# Mutations in a minibinder against a DUF2441 domain-containing protein

The target is a DUF2441 domain-containing protein from Enterobacterales.

Target sequence: MTIYYTVDRAGHHGMPNPLSTGLVITASESFNHLPPNIAKHLAALLPGDYSRHGKQYLIDNTAMTAHAGHPMEIILELIRQRDYSTKPSRLKSAFGCLSQSDADSFRKLDNRFVNAPIFEISPSTQQAHVADMHLLNIACPAHEYLNRCHLYWQGLPGQNPFWEAVIPLPATIGNQVA

Starting binder sequence: GEEERKKLQKNLDILVEMQGEQYKELAKKTDSPEKKAEMLDQQIDSIKVLAEFYQVDEDDDDVQEAIERLKKKHRQ

Folding the sequences together gives this model.
Amino acid sequence: MTIYYTVDRAGHHGMPNPLSTGLVITASESFNHLPPNIAKHLAALLPGDYSRHGKQYLIDNTAMTAHAGHPMEIILELIRQRDYSTKPSRLKSAFGCLSQSDADSFRKLDNRFVNAPIFEISPSTQQAHVADMHLLNIACPAHEYLNRCHLYWQGLPGQNPFWEAVIPLPATIGNQVA
Amino acid sequence: GEEERKKLQKNLDILVEMQGEQYKELAKKTDSPEKKAEMLDQQIDSIKVLAEFYQVDEDDDDVQEAIERLKKKHRQ
Repeated sequence: MTIYYTVDRAGHHGMPNPLSTGLVITASESFNHLPPNIAKHLAALLPGDYSRHGKQYLIDNTAMTAHAGHPMEIILELIRQRDYSTKPSRLKSAFGCLSQSDADSFRKLDNRFVNAPIFEISPSTQQAHVADMHLLNIACPAHEYLNRCHLYWQGLPGQNPFWEAVIPLPATIGNQVA
Repeated sequence: GEEERKKLQKNLDILVEMQGEQYKELAKKTDSPEKKAEMLDQQIDSIKVLAEFYQVDEDDDDVQEAIERLKKKHRQ
């Protein structure tokens, strides 16, 4: 399996614990504690337990921008289900960069993560999907965002690509490399 | 067709209800009218993306009803 590089964002974006070598990450976030109407809509969107990312962006995240909110994730998932169903869902995945250099660049984008450790990560059973994360911005006309979603699932670049791996869970954390 | 219309209605419901929850969380953190208006504009844009995904004009009755429901959530 291909090895990717993930920034340990412990304490941010709903990550409760630091990463360590040998940790196996699973899609284990459930919604049984939520109001029934919300739990019903989440189950209708995508049945089963979600990854930490899925919980973070659909439930915990209160971000106020189009590129960071759950409308972006919901629309992207609906397009995946219709047209790209063999690709892994972001809502059941972890994420990484293609190289240590890319992970270093990624952690420097946010002062909260600039010194965060970087770990190797690899999917256990299913291949990751590599896509341009800079495409994910809904602050544009509707036809443009829809086109960006298709490019994302096709693995094609936008104008200034920054590649990420959508890593289907379970996935294993390897060595710390920074 | 009729099946696509049902999927549109279902997915509009999901989007509007989750957007309402997003607004409730924003309103707890700020009183800024500018930030609230920006969120509403972005949420309406996402409804229009969903409409285009189903090849439905933004003037469609179901789409406009979804936008109005969202605006009502913002006025609370």

All structures and outcomes here are computed; none is measured.

## E4->W/V49L

In the starting binder, the first baseline, E4 on helix 1 grazes target R82, while V49 on helix 2 sits among target I75, A142, Y145 and L146. With E4->W/V49L, the predicted association deteriorates sharply. The mutant has no reliable pose. Leucine may be too long for the site valine fills, but the two mutations cannot be judged separately.

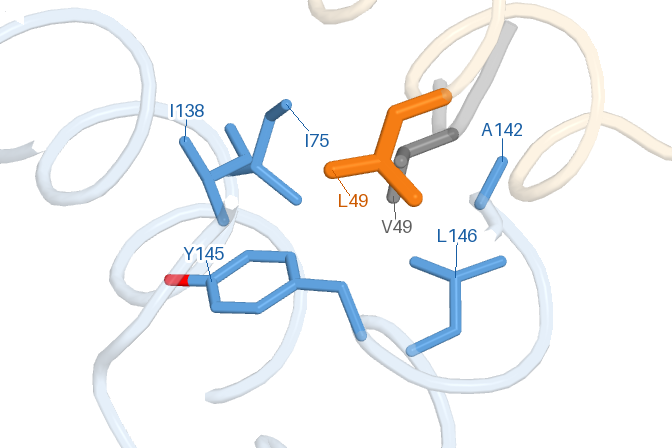
V49->L beside target I75, A142, Y145 and L146, with the old side chain gray, the new one orange and target residues blue. Throughout, dashed lines are the polar contacts of just the one model drawn; the text counts only contacts that most of the models share.

## L26->Y/F53->W

Binder L26 on helix 1 touches target M64, and F53 on helix 2 lies against target I79, R82 and L146, its backbone hydrogen-bonded to R82. Carrying L26->Y/F53->W, the binder is predicted to bind like the baseline, which is retained. Y26 makes no lasting contact; W53 keeps the packing and adds target L78, but loses the hydrogen bond. Extra aromatic bulk appears to bring no net benefit.

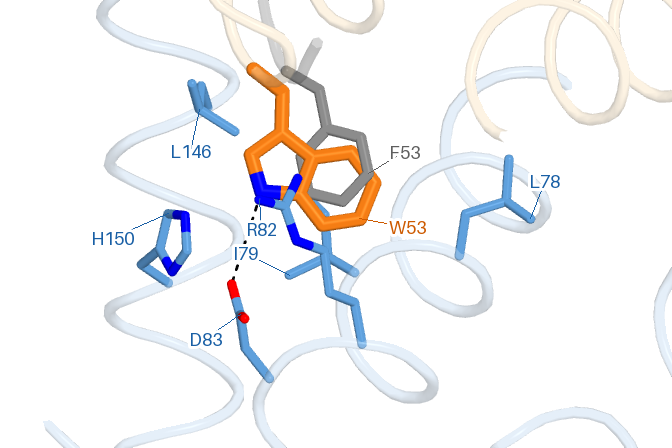
F53->W with target L78, I79, R82 and L146.

## E4->R

This mutation reverses the charge of binder E4, which lightly contacts target R82. In a word, the predicted effect is unfavorable, and the baseline stands. The complex cannot be modelled with confidence, although repulsion between the two arginines is a plausible cause.

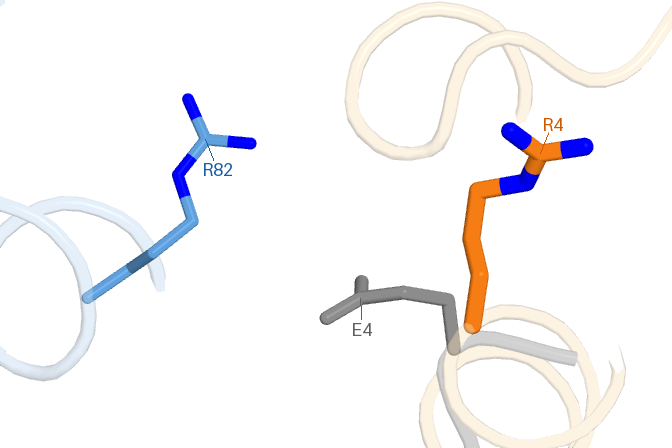
E4->R next to target R82.

## N11->I

Isoleucine replaces binder N11, which rests on target L78 from helix 1. With N11->I, the modelled association weakens, and asparagine stays. No dependable pose is available to explain why; a hydrophobic neighbor is apparently not enough to make a branched, nonpolar side chain fit.

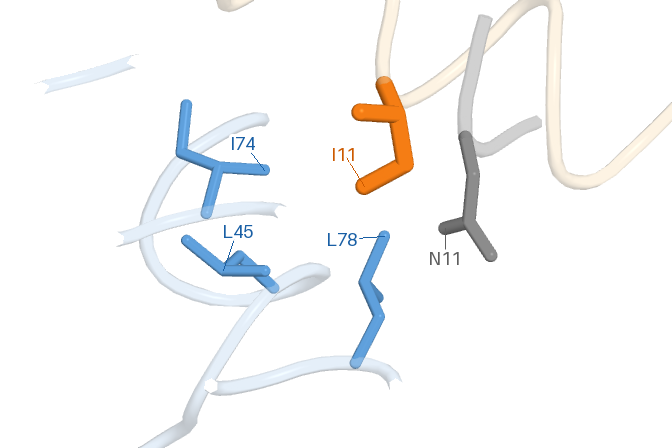
N11->I near target L45, I74 and L78.

## F53->N

A small amide replaces the ring of binder F53, which contacts target I79, R82 and L146. Carrying F53->N, the binder is predicted to bind far better and becomes the baseline. N53 retains the backbone hydrogen bond to R82 and the contact with L146, and adds hydrogen bonds to target D83 and H150. The amide probably satisfies polar groups that phenylalanine cannot.

Elsewhere, binder E4 gains a salt bridge to target R82, and binder L15 moves from target P71 to I74 and I75. Binder I14 leaves target H41, and binder E52 loses its bond to the target H143 backbone, suggesting that the wider interface resettles.

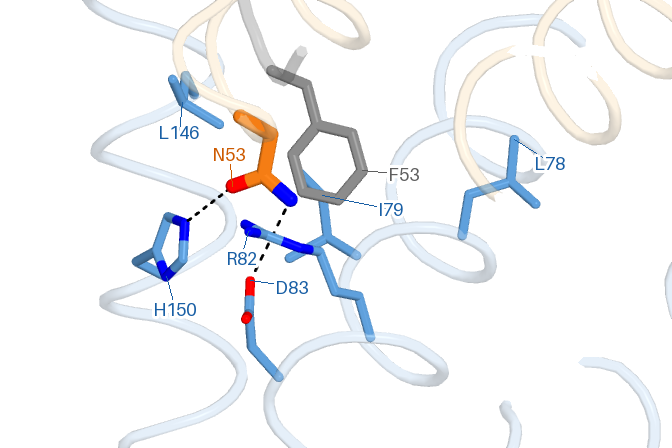
F53->N among target I79, R82, D83, L146 and H150.

## D45->W

Binder D45, on helix 2 against target A142, becomes tryptophan. The computed result is, in short, better, and the mutation is carried forward. W45 spreads across target I138, P141, A142 and Y145 and hydrogen-bonds to the backbone of C140. Binder V49 gains contact with target Y145, while binder Q22 leaves target M64. This largely nonpolar patch likely suits a hydrophobic side chain better than a carboxylate, which is costly to withdraw from water.

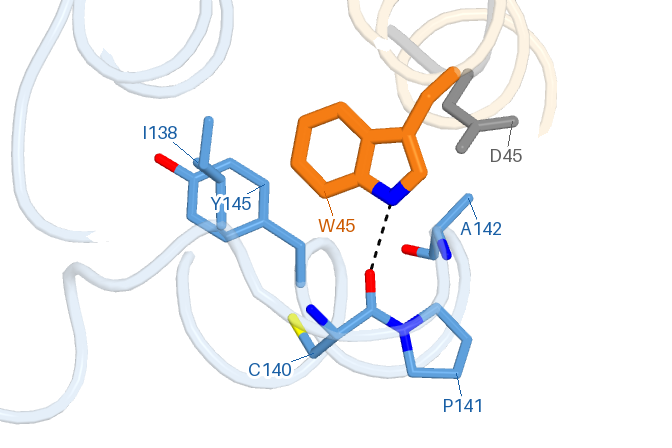
D45->W with target I138, C140, P141, A142 and Y145.

## K29->H

Histidine replaces binder K29, a helix 1 residue that only brushes target T62. With K29->H, the predicted association holds, and the baseline keeps lysine. H29 has a similarly faint contact with target T65, so little seems to be gained or lost.

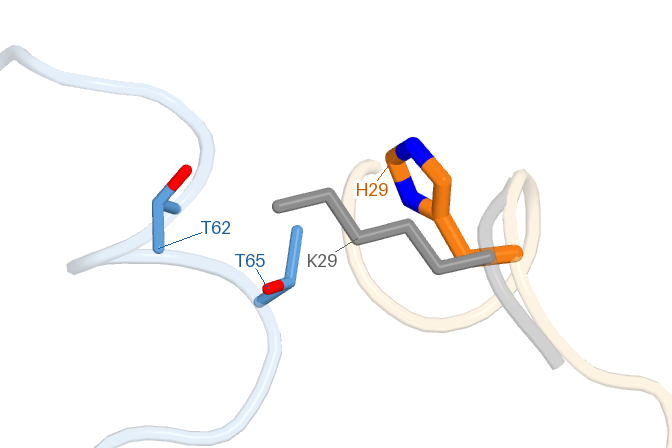
K29->H near target T62 and T65.

## L15->A/E21->K

On helix 1, binder L15 meets target I74 and I75, and binder E21 lies against target I38. Carrying L15->A/E21->K, the binder is expected to bind far worse than the baseline, and both mutations are dropped. No trustworthy pose emerges. Alanine may leave a gap beside the isoleucines, and lysine may disturb local electrostatics, but neither effect is isolated.

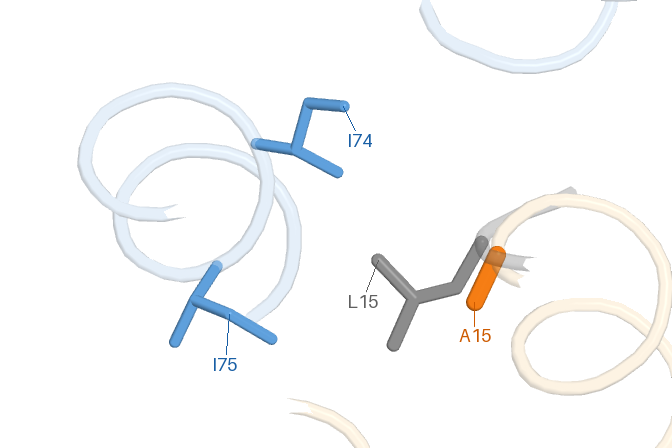
L15->A, overlaid on the baseline pose, with target I74 and I75.

## S46->A

This mutation removes the hydroxyl of binder S46, on helix 2 against target I75. The prediction is best summed up as neutral, and serine remains. A46 still touches I75, and binder K29 picks up target T65. The hydroxyl thus appears dispensable.

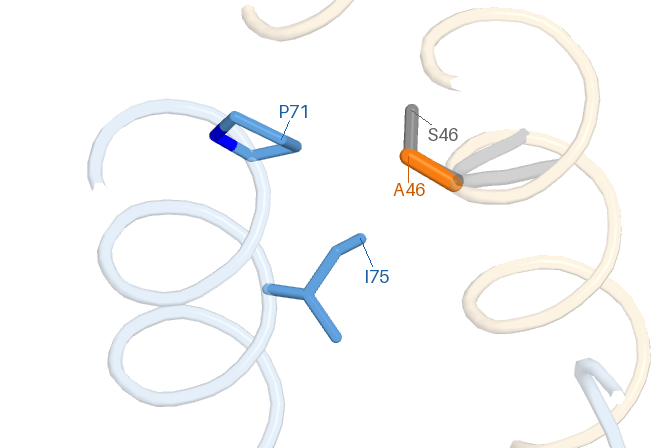
S46->A beside target P71 and I75.

## V49->K

Lysine replaces binder V49, which nestles among target I75, A142, Y145 and L146. With V49->K, the computed association falls off steeply, and the mutant is discarded. Its placement on the target is uncertain, but a long, charged side chain is probably hard to accommodate in such nonpolar surroundings.

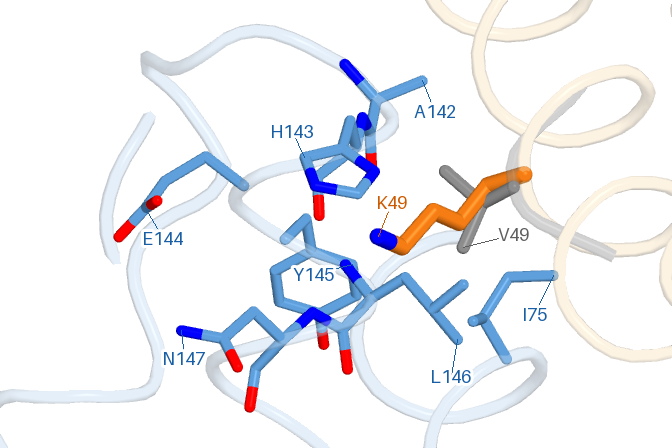
V49->K, overlaid on the baseline pose, with target I75, A142, Y145 and L146.

## N53->L

Leucine replaces binder N53, which now touches target I79 and L146 and hydrogen-bonds to D83, H150 and, through its backbone, R82. Carrying N53->L, the binder is predicted to bind worse, so the baseline is unchanged. L53 contacts I79, R82 and L146 without any of those bonds, and binder L50 leaves target L78. Since leucine resembles asparagine in shape, the missing polar interactions are the likely cause.

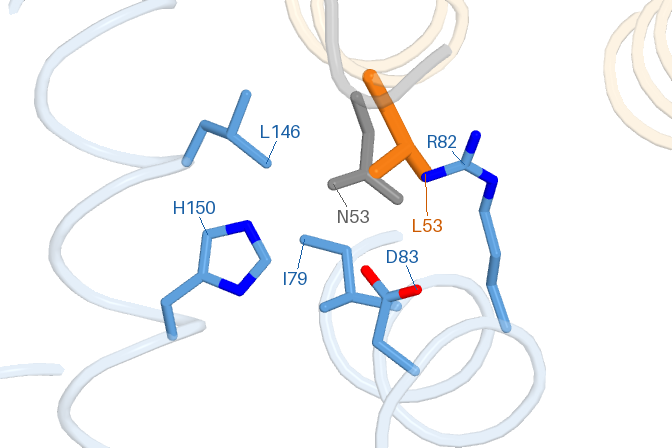
N53->L with target I79, R82, D83, L146 and H150.

## N53->I

The same binder asparagine, bonded to target R82, D83 and H150, becomes isoleucine. Put briefly, the modelled outcome is far worse, and N53 stays. I53 touches the same target residues as leucine and also lacks the hydrogen bonds. Binder S46 gains target P71, but binder V49 loses target Y145 and L146, and binder L50 loses target L78. Branching near the backbone may displace helix 2, compounding the polar loss.

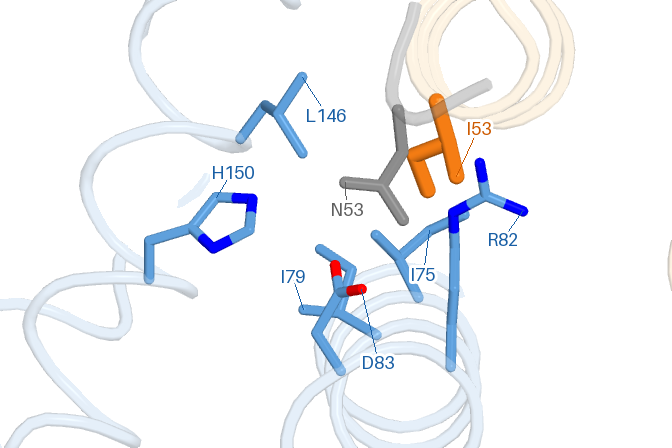
N53->I among target I79, R82, D83, L146 and H150.

## E52->M

Methionine replaces binder E52, which hydrogen-bonds to target H143 and touches L146 from helix 2. With E52->M, the predicted association is about the same, and the mutation is not adopted. M52 lies against target A142 and H143, so nonpolar packing may offset the lost bond.

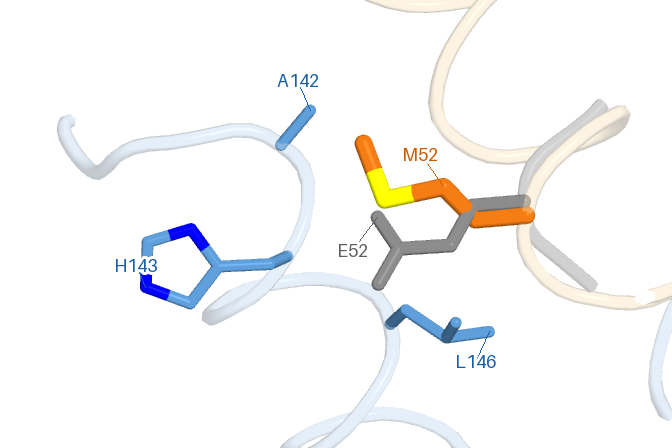
E52->M with target A142, H143 and L146.

## N11->I/M18->S

Binder N11 touches target L78, while M18, farther along helix 1, reaches among target L42, L45, H70 and I74. Carrying N11->I/M18->S, the binder is expected to bind much more weakly than the baseline, which stands. The mutant yields no credible pose. Serine likely leaves the methionine site underfilled, but N11->I is unfavorable alone in the starting binder, so the share due to M18->S is unknown.

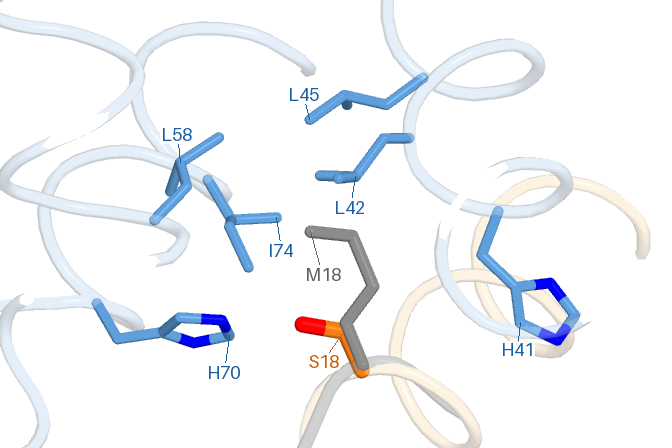
M18->S, overlaid on the baseline pose, with target L42, L45, H70 and I74.

## N11->F

An aromatic ring replaces the amide of binder N11 beside target L78. In a word, the prediction is worse, and the baseline is kept. F11 still touches L78, so the contacts do not explain the decline. Together with N11->I, it hints at a preference for a small or polar side chain.

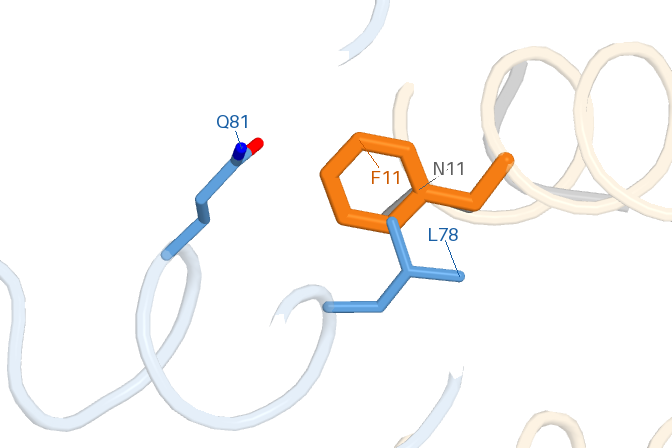
N11->F near target L78 and Q81.

## W45->I/E52->L

Binder W45 covers target I138, P141, A142 and Y145 and bonds to the C140 backbone; binder E52 bonds to target H143 and touches L146. With W45->I/E52->L, the predicted association improves, and this mutant becomes the baseline. I45 contacts I138 and A142, L52 contacts A142 and H143, and both hydrogen bonds disappear.

On helix 1, L15 gains target L78, Q22 hydrogen-bonds to target N61, and K29 to the backbone of target D60. Aliphatic packing around A142 may let both helices seat more favorably, though neither mutation can be credited alone.

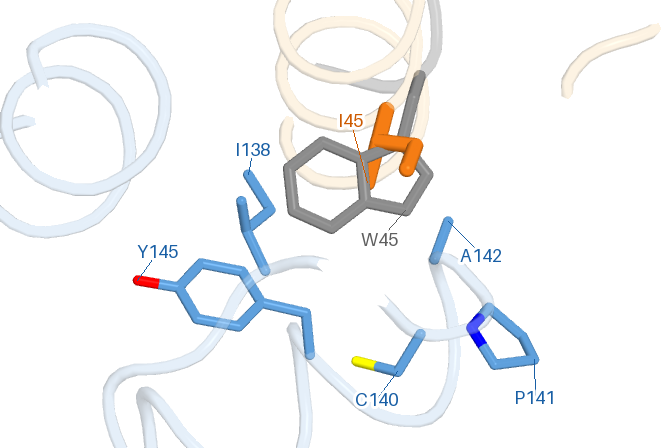
W45->I with target I138, C140, P141, A142 and Y145.

## S46->V

Valine replaces binder S46, now against target P71 and I75. Carrying S46->V, the binder is modelled as binding worse than the baseline, and serine is retained. V46 keeps both contacts and binder N53 gains target I79. However, binder N11 leaves target L78, and binder E21 and Q22 lose hydrogen bonds to target N37 and N61, respectively. Given that alanine is tolerated, the extra bulk may push helix 1 out of position.

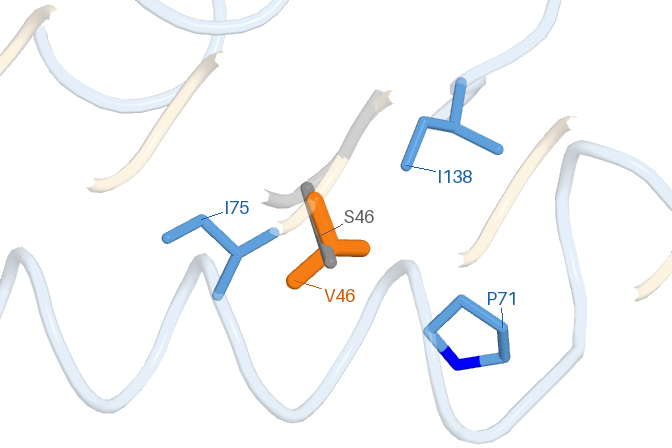
S46->V beside target P71, I75 and I138.

## Q43->N/L50->V

On helix 2, Q43 hydrogen-bonds to target H70 and touches P71, while L50 rests on target I75 and L78. The predicted result of Q43->N/L50->V is, in sum, far worse, and neither mutation is kept. N43 loses the bond and only skims P71, and V50 scarcely reaches I75 and L78. Binder L15 trades target L78 for I75, and binder Q22 and K29 lose their bonds to target N61 and D60. Both new side chains seem too short, although their separate costs are unresolved.

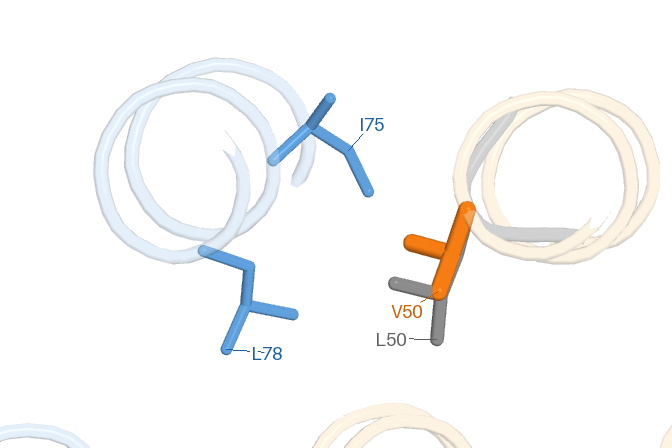
L50->V with target I75 and L78.

## F53->N/D45->I/E52->L

The best design overall carries these mutations relative to the starting binder and is predicted to bind far better than it, with a confidently modelled interface.

Final binder sequence: GEEERKKLQKNLDILVEMQGEQYKELAKKTDSPEKKAEMLDQQIISIKVLALNYQVDEDDDDVQEAIERLKKKHRQ

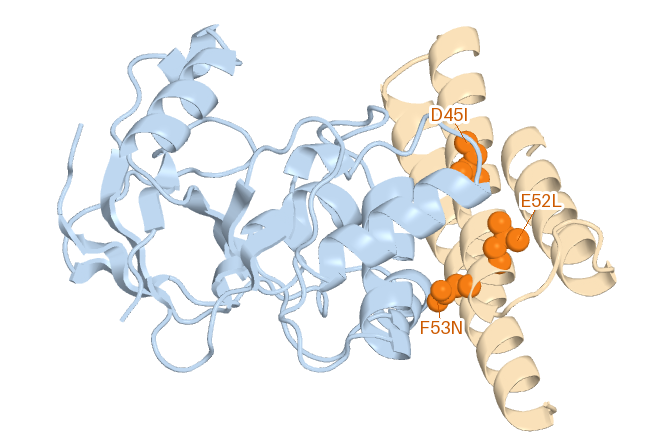
The final complex, with the target pale blue, the binder pale orange and side chains that differ from the start as orange spheres.

The predictions favor a binder that covers the target's nonpolar surface with well-fitted aliphatic side chains and meets adjoining polar groups with polar ones. The clearest preference is for asparagine at binder position 53, bonding to target D83 and H150. Elsewhere on helix 2, the favored arrangement has a hydrophobic residue at 45 near target I138 and A142, serine or alanine at 46, and valine at 49. Position 52 accepts nonpolar residues, and the full reach of Q43 and L50 is supported as a pair.

On helix 1, L15 and M18 provide hydrophobic packing around target I74, though the evidence for each comes from double mutants. Binder E4 pairs with target R82, binder N11 is preferred over the larger hydrophobic residues tried, and binder E21, Q22 and K29 supply hydrogen bonds.

The predictions disfavor arginine at binder position 4, aspartate at 45, lysine at 49, added bulk at 46, hydrophobic residues at 11 or 53, and the combinations that shorten L15, M18 or Q43 and L50.